# Side-chain replacements in an antibody Fv against a Pseudomonas lipoprotein

The target was a Pseudomonas lipoprotein, or possibly one domain of it. The site lay mostly on β-strands, where a hydrophobic patch of valine, leucine and proline was bordered by charged side chains and loops. All structures and outcomes here were computed rather than measured, so every statement about binding is a prediction from a modelled interface.

Target sequence: MTESKHWTATQTDTLLRVEATVTVANPGVTPLLVPSRIQDKSSNLNLDLVLEQEDGIHLAVMTDKPVVFEKDFGYPVRLVVVLHDGKAIETLRVNAQH

Starting Fv: VH: EVQLLESGGGLVQPGGSLRLSCAASGFTFSRATMSWVRQAPGKGLEWVSAIFWYGGSTYYADSVKGRFTISRDNSKNTLYLQMNSLRAEDTAVYYCAKGIGNLMAFPFWGQGTLVTVSS VL: DIQMTQSPSSLSASVGDRVTITCRASQSKGIFYNWYQQKPGKAPKLLIYALNWLQSGVPSRFSGSGSGTDFTLTISSLQPEDFATYYCQQKHRGRVTFGQGTKVEIK

Predicted starting complex, target first:
Amino acid sequence: MTESKHWTATQTDTLLRVEATVTVANPGVTPLLVPSRIQDKSSNLNLDLVLEQEDGIHLAVMTDKPVVFEKDFGYPVRLVVVLHDGKAIETLRVNAQH
Amino acid sequence: EVQLLESGGGLVQPGGSLRLSCAASGFTFSRATMSWVRQAPGKGLEWVSAIFWYGGSTYYADSVKGRFTISRDNSKNTLYLQMNSLRAEDTAVYYCAKGIGNLMAFPFWGQGTLVTVSS
Amino acid sequence: DIQMTQSPSSLSASVGDRVTITCRASQSKGIFYNWYQQKPGKAPKLLIYALNWLQSGVPSRFSGSGSGTDFTLTISSLQPEDFATYYCQQKHRGRVTFGQGTKVEIK
Repeated sequence: MTESKHWTATQTDTLLRVEATVTVANPGVTPLLVPSRIQDKSSNLNLDLVLEQEDGIHLAVMTDKPVVFEKDFGYPVRLVVVLHDGKAIETLRVNAQH
Repeated sequence: EVQLLESGGGLVQPGGSLRLSCAASGFTFSRATMSWVRQAPGKGLEWVSAIFWYGGSTYYADSVKGRFTISRDNSKNTLYLQMNSLRAEDTAVYYCAKGIGNLMAFPFWGQGTLVTVSS
Repeated sequence: DIQMTQSPSSLSASVGDRVTITCRASQSKGIFYNWYQQKPGKAPKLLIYALNWLQSGVPSRFSGSGSGTDFTLTISSLQPEDFATYYCQQKHRGRVTFGQGTKVEIK
């Protein structure tokens, strides 16, 4: 099971930045935040958390890694929903800053 | 505004070494993924290397692995590329690029610095 | 290891035409595709990232789509400033690969 913590969502002017720490099964796993194929017409944003395994031999050591998503939006983003394997794992209220 | 300025290009003989620098401003450099992308004269884009802001995470194209080393100095907001054992096929304009988080998509590029490897 | 093949390698079109550029990957990871525009003597400009997300400041006539191994950049109504070379890019397992480019010339 993949665990995640320290989720933040901040929009400064137009730039939305979503960050977290993801605990991955070994150091060769890289977490990624990508826009979900499923988006609605609201001011919410759906992101997928995807885990990518590097080739080669890796120690079987749980490792914390940061993950980041950034994008400019021309409107206030209110909520970010993070999905993993099709299931929502986080719903974040966006902190607006000037 | 994001600004990236490469320097250190020039003419070098095969087998030689060269160190490229990229001075960055307009963003929090210590929290950005950075990359080098090159383009040989009249040719397409070729990714060279990337370095993530969390330490120890570097990646290289097979064509340069073992010869090039990417590094960063967050106190100077500067990205580096150490190029050793240079070959004629390394001749290219080298671009510094800033990524979008972990996505390795590059919205900001420098103007490039030319490296020519020739006898 | 992943190869990216763009087609066509070049094309000529008129202002107002719908232009489609296709990129084929030897392996597909679904949404790790980006598109760039490059004009002579200039650095590349990101147009589309993560398959179909428009970069800030890019006109809405540009769009991205695709599935499996085939990915497409579409310009709905070609403008004179769109004369350029276009590159697709894939990220896979920490490595980045660009397509060979498609040169778009305006008749």

Antibody residues are marked VH or VL and numbered sequentially along each chain; unmarked residues belong to the target. Each trial began from the parent sequence, the best design up to that point.

## Trial 1: VH Y54D

VH Y54, in CDR-H2, rested against P66. With aspartate there, computed binding went down, and the replacement was dropped. The new side chain could not be placed reliably, but a small charged group was probably a poor substitute for a ring lying against proline.

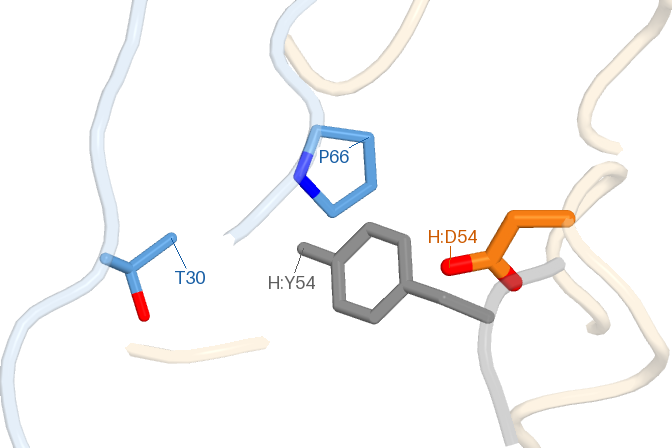
VH Y54D is shown near target T30 and P66, with the old side chain gray, the new one orange and target residues blue. In every panel, a dashed line is a polar contact in that particular model; the text counts only contacts that most of the models share.

## Trial 2: VH R31D/L103A

In CDR-H1, VH R31 formed a salt bridge with E19 and a backbone hydrogen bond to R17, whose like charge lay close by. VH L103, in CDR-H3, touched V34. Predicted affinity was about the same, and the parent sequence stayed.

The aspartate paired with R17, the alanine made no lasting contact, and VL F32 lost V50. Relief of charge repulsion may have offset the lost contacts, although neither replacement was tried alone.

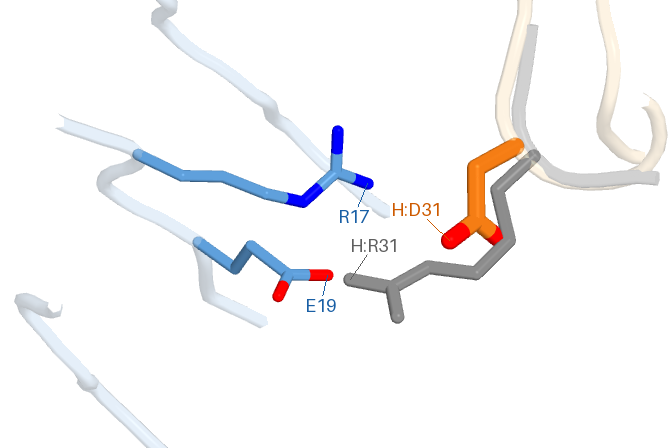
VH R31D is shown with target R17 and E19.

## Trial 3: VL G94Q

VL G94, in CDR-L3, only grazed E52. The glutamine variant was predicted to bind better and became the parent sequence. Its side chain lay against T30 and hydrogen-bonded to E52, so the gain plausibly came from reaching polar surface that glycine could not.

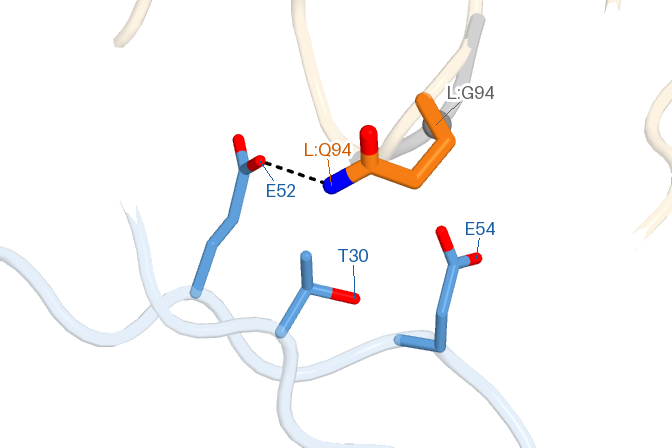
VL G94Q appears beside target T30, E52 and E54.

## Trial 4: VL A50T/R93Y

VL A50, in CDR-L2, lightly touched V34 and P35. VL R93, in CDR-L3, made a salt bridge with D55 and hydrogen bonds to E52 and the Q53 backbone. Computed binding hardly moved, and the pair was not kept.

Threonine packed against V34, while tyrosine retained the backbone bond to E52 and exchanged Q53 and D55 for E54. Among other shifts, VL K29 took up a salt bridge with D55, perhaps compensating for the arginine.

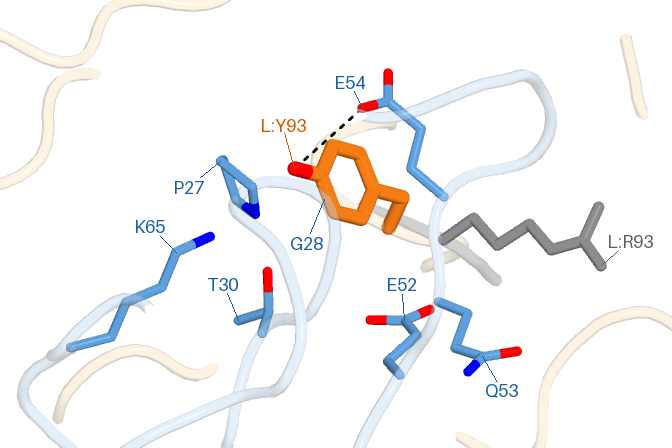
VL R93Y is shown among target residues including E52, Q53 and E54.

## Trial 5: VH Y59F

VH Y59, in CDR-H2, made glancing contact with T30 and E54. Removing its hydroxyl increased predicted affinity, and the replacement was carried forward.

The phenylalanine itself had no steady partner. Packing appeared elsewhere (VH F52 on T30, VL I31 on E52, VL Y49 on K71), while contacts with L32 and V67 were lost. These scattered changes did not clearly explain the gain.

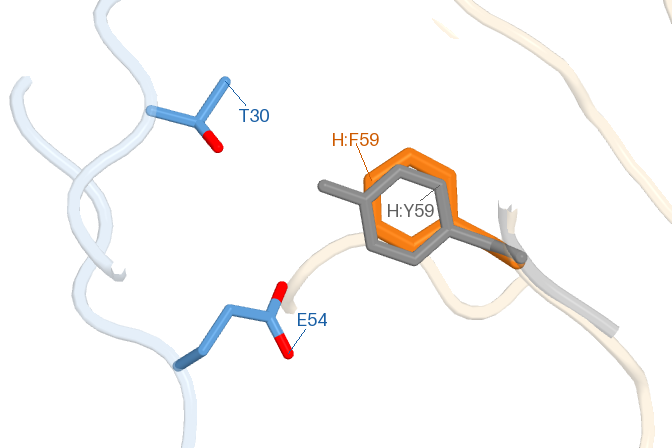
VH Y59F is shown with target T30 and E54.

## Trial 6: VL Y49R

The framework residue VL Y49 lay against K71. Arginine made the Fv a far poorer predicted binder and was discarded. Its position was too uncertain to assign contacts, but exchanging an aromatic surface for a positive charge beside lysine could have cost packing and added repulsion.

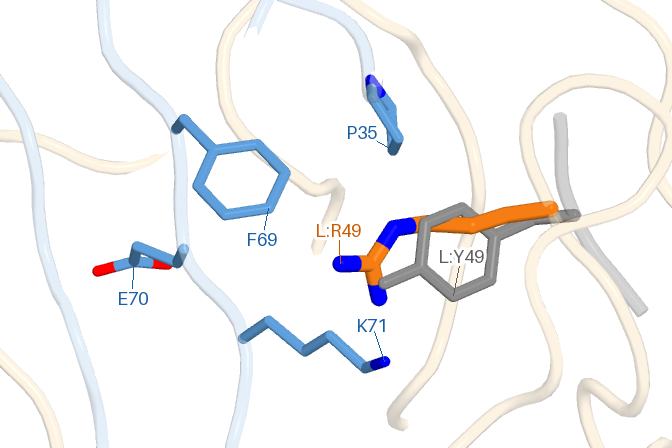
VL Y49R appears with target P35, F69, E70 and K71.

## Trial 7: VH F59Y/K98G

VH F59 had no steady contact, and VH K98, in CDR-H3, formed a salt bridge with E70. Computed binding went up, giving a new parent sequence.

The restored tyrosine only brushed E54, and glycine had no lasting partner. However, VH I100 now packed against V68, VH L103 moved from L32 to V34, and VL W53 bonded to the S36 backbone, although VH N102 lost its bond to P31. This design differed from that of trial 3 only by VH K98G and outranked it, which pointed to the glycine. It may have let CDR-H3 settle onto the hydrophobic patch, outweighing the lost salt bridge.

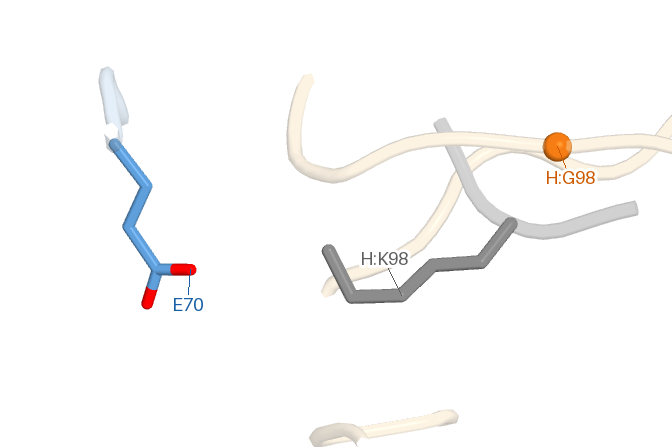
VH K98G is shown beside target E70.

## Trial 8: VL I31T

VL I31, in CDR-L1, packed against V50. Threonine left predicted affinity essentially unchanged and was not adopted. It hydrogen-bonded to E52 while neighbouring VL F32 lost V34, apparently an even exchange of hydrophobic for polar contact.

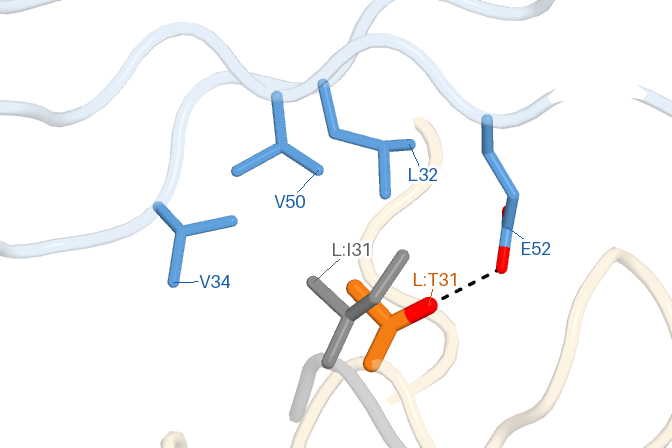
VL I31T is shown with target L32, V34, V50 and E52.

## Trial 9: VH F52Y/Y54M

In CDR-H2, VH F52 touched T30, and VH Y54 covered K65 and P66. This variant was predicted to bind worse, so the parent sequence stood.

Both new side chains kept the same partners, and only the distant bond from VL R93 to the Q53 backbone disappeared. The contacts explained little. A preference for a ring against P66 would fit trial 1 too, but the hydroxyl added at VH 52 could equally have been responsible.

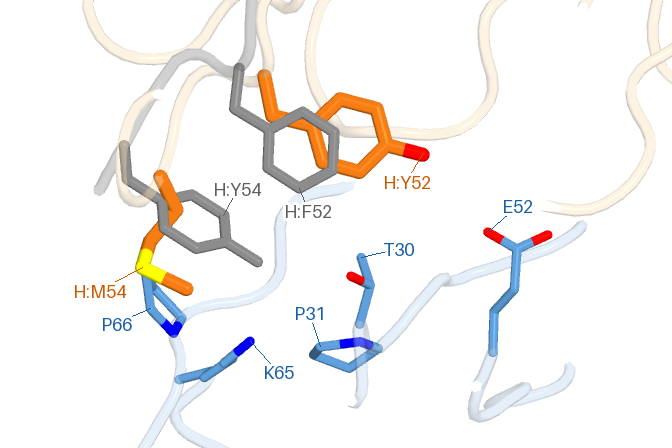
VH F52Y/Y54M appears with target residues including T30, K65 and P66.

## Trial 10: VH R31Y/VL Q94G

VH R31 still paired with E19 close to the positive R17, while VL Q94 now only skimmed T30, E52 and E54. Predicted affinity was higher, and both replacements entered the parent sequence.

The tyrosine lay across R17, E19 and V68 and hydrogen-bonded to E19; the glycine made no steady contact. VH Y59 engaged E54 and VH L103 reached P35, while VL R93 lost E52 and VH F52 lost T30. Tyrosine plausibly removed repulsion while adding packing, but its share could not be separated from that of the glycine.

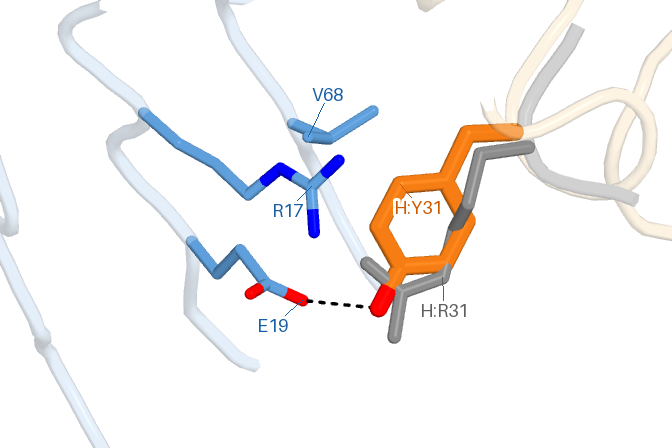
VH R31Y is shown with target R17, E19 and V68.

## Trial 11: VL S56L

VL S56, in CDR-L2, was in marginal contact with K71 and D72. Computed binding stayed level with leucine, which was not retained. It packed against D72 and G74, but VL Y49 lost its hydrogen bond to K71 amid other rearrangements. Extra hydrophobic surface at this edge seemed to offer little.

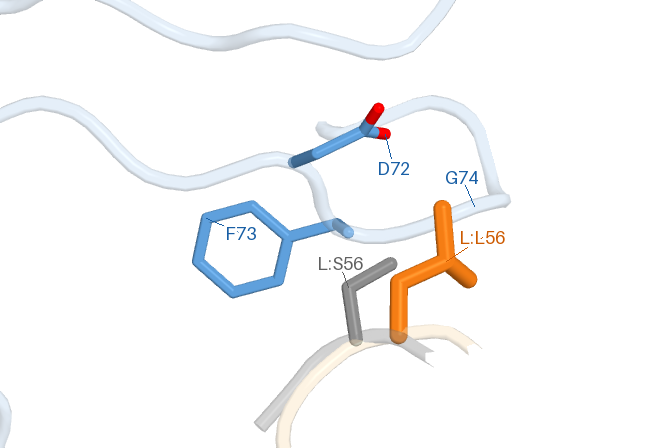
VL S56L appears beside target D72, F73 and G74.

## Trial 12: VL L54I

VL L54, also in CDR-L2, hydrogen-bonded to K71 through its backbone. The isoleucine variant was predicted to bind about equally well, leaving the parent sequence in place. Only a faint contact with K71 remained, suggesting that the bond contributed little.

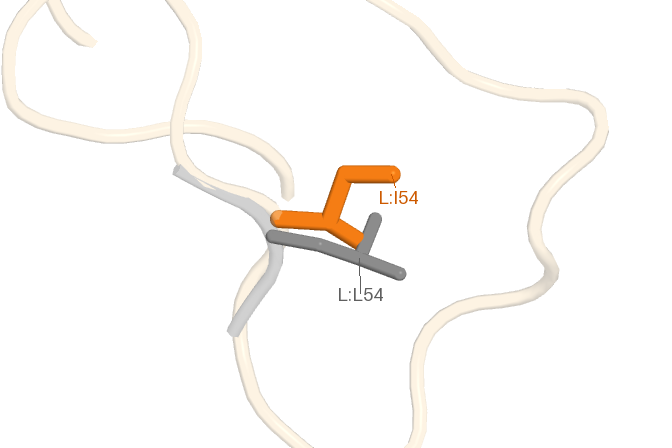
VL L54I is shown with no target residue close enough to draw.

## Trial 13: VL F32Y

VL F32, in CDR-L1, sat on L32 and V34. Adding a hydroxyl made no appreciable difference to predicted affinity, and phenylalanine stayed. The tyrosine only grazed L32, V34 and E52, and VL I31 lost V34; renewed packing of VH F52 on T30 may have compensated.

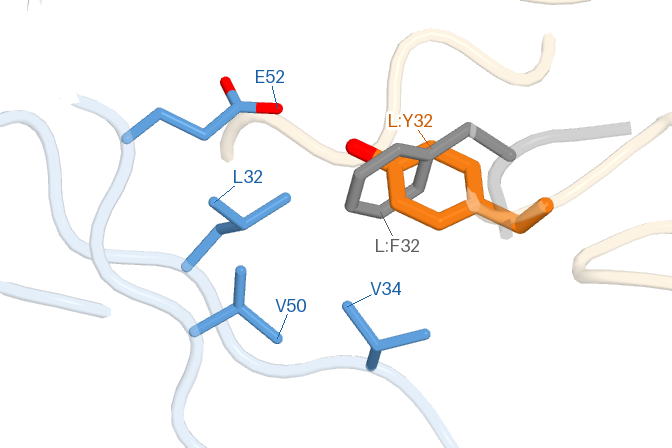
VL F32Y is shown with target L32, V34, V50 and E52.

## Trial 14: VL N52T

In CDR-L2, VL N52 lay against R37, hydrogen-bonded to that residue's backbone, and used its own backbone to bond to Q39. The variant was a comparable predicted binder and was set aside. Threonine kept just a slight touch on R37, and both VH L103 and VL A50 lost P35. The hydrogen bonds may have been worth little because water could replace them.

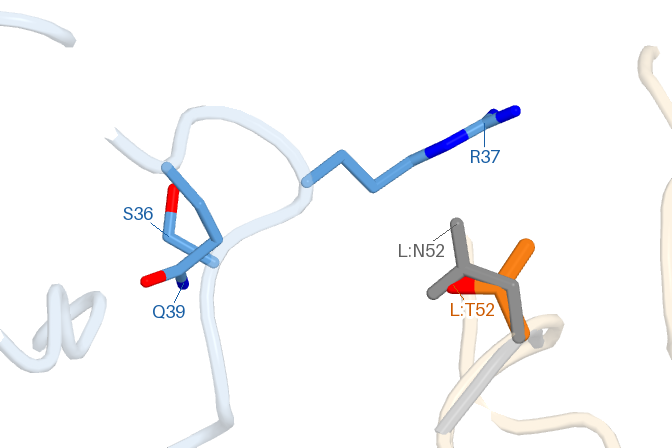
VL N52T appears with target S36, R37 and Q39.

## Trial 15: VL F32R

The ring of VL F32, still on L32 and V34, was replaced by arginine. Computed binding was much the same, and the parent sequence was retained. Arginine still packed against V34, presumably through its aliphatic stem. Together with trial 13, this suggested a position tolerant of different large side chains.

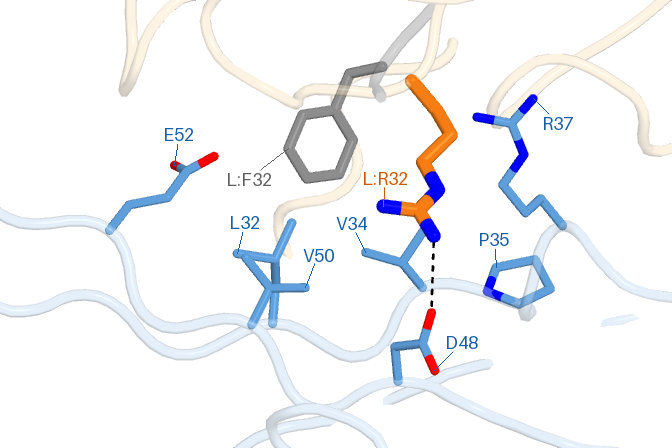
VL F32R is shown among target residues including L32, V34 and E52.

## Trial 16: VL K91L

VL K91, in CDR-L3, formed a salt bridge with E52. Predicted affinity decreased sharply with leucine, and the lysine was kept.

Leucine found no stable partner. Across the interface, VH T28 lost its bond to R17 and VH Y31 lost packing on E19 and V68, despite gains at T30, P31 and K71. Leaving E52 without its countercharge was the likely cause, perhaps with a shift in how the Fv sat.

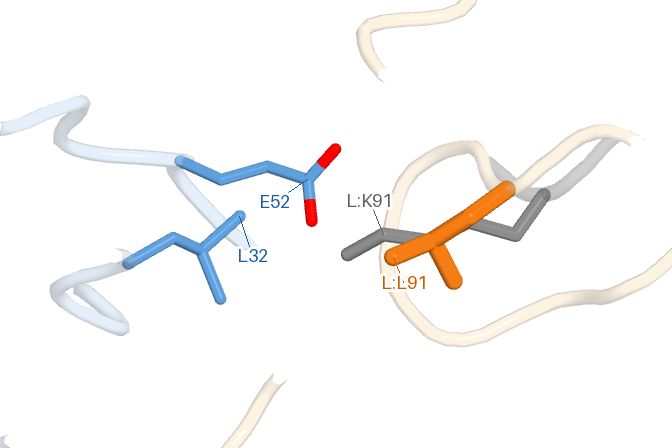
VL K91L is shown beside target L32 and E52.

## Trial 17: VL R93T

VL R93 paired with D55, leaned on E54 and bonded to the Q53 backbone. With threonine, predicted affinity was similar, and the parent sequence did not change. The new residue packed against and hydrogen-bonded to both E52 and E54. As in trial 4, alternative polar contacts along this acidic stretch appeared to make up for those of the arginine.

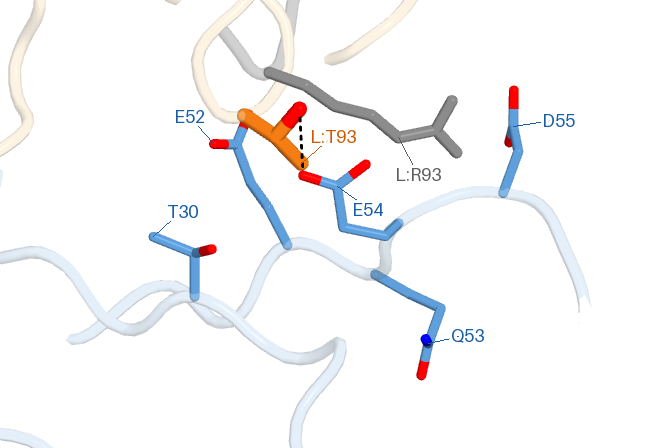
VL R93T appears with target T30, E52, Q53, E54 and D55.

## The final design

The best design was that of trial 10, a far better predicted binder than the starting Fv, with a confidently modelled interface. Because VL G94Q and VH Y59F had both been reversed, it differed from the start only by VH R31Y/K98G.

Final Fv: VH: EVQLLESGGGLVQPGGSLRLSCAASGFTFSYATMSWVRQAPGKGLEWVSAIFWYGGSTYYADSVKGRFTISRDNSKNTLYLQMNSLRAEDTAVYYCAGGIGNLMAFPFWGQGTLVTVSS VL: DIQMTQSPSSLSASVGDRVTITCRASQSKGIFYNWYQQKPGKAPKLLIYALNWLQSGVPSRFSGSGSGTDFTLTISSLQPEDFATYYCQQKHRGRVTFGQGTKVEIK

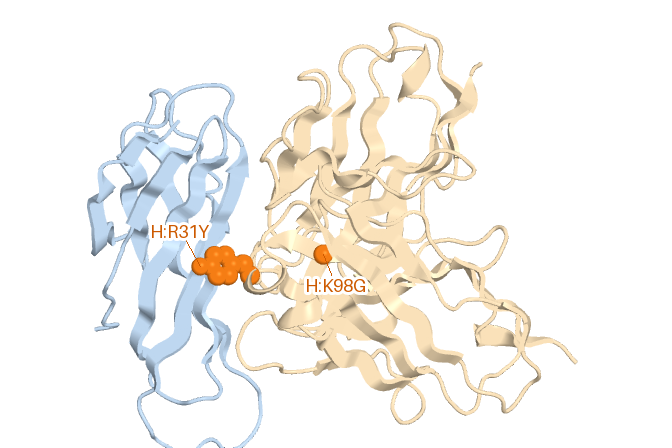
The final complex is shown with the target pale blue, the Fv pale orange and side chains that differ from the start as orange spheres.

## What this target wants from a binder

The predictions favored hydrophobic and aromatic cover over the strands. VH W53 and VH Y54 covered the stretch from K65 to V68, VH I100 met V68, VH L103 lay on V34, P35 and F69, and VL W53 spanned P35, Q39, L45 and K71. Most of these positions were never varied alone, so their roles rested largely on modelled contacts. Glycine was favored over lysine at VH 98, and tyrosine at VH 31 appeared to suit the mixed charges of R17 and E19, though it arrived with another replacement.

The clearest preferences were for lysine at VL 91, opposite E52, and tyrosine at VL 49, against K71. The predictions argued strongly against leucine at the former and arginine at the latter, and also against aspartate at VH 54 and the pair VH F52Y/Y54M. VL positions 31, 32, 52, 54, 56 and 93 tolerated the replacements tried without benefiting. Salt bridges had to be judged individually: computed binding went up without the one to E70, held without the arginine at D55, and went far down without the one to E52.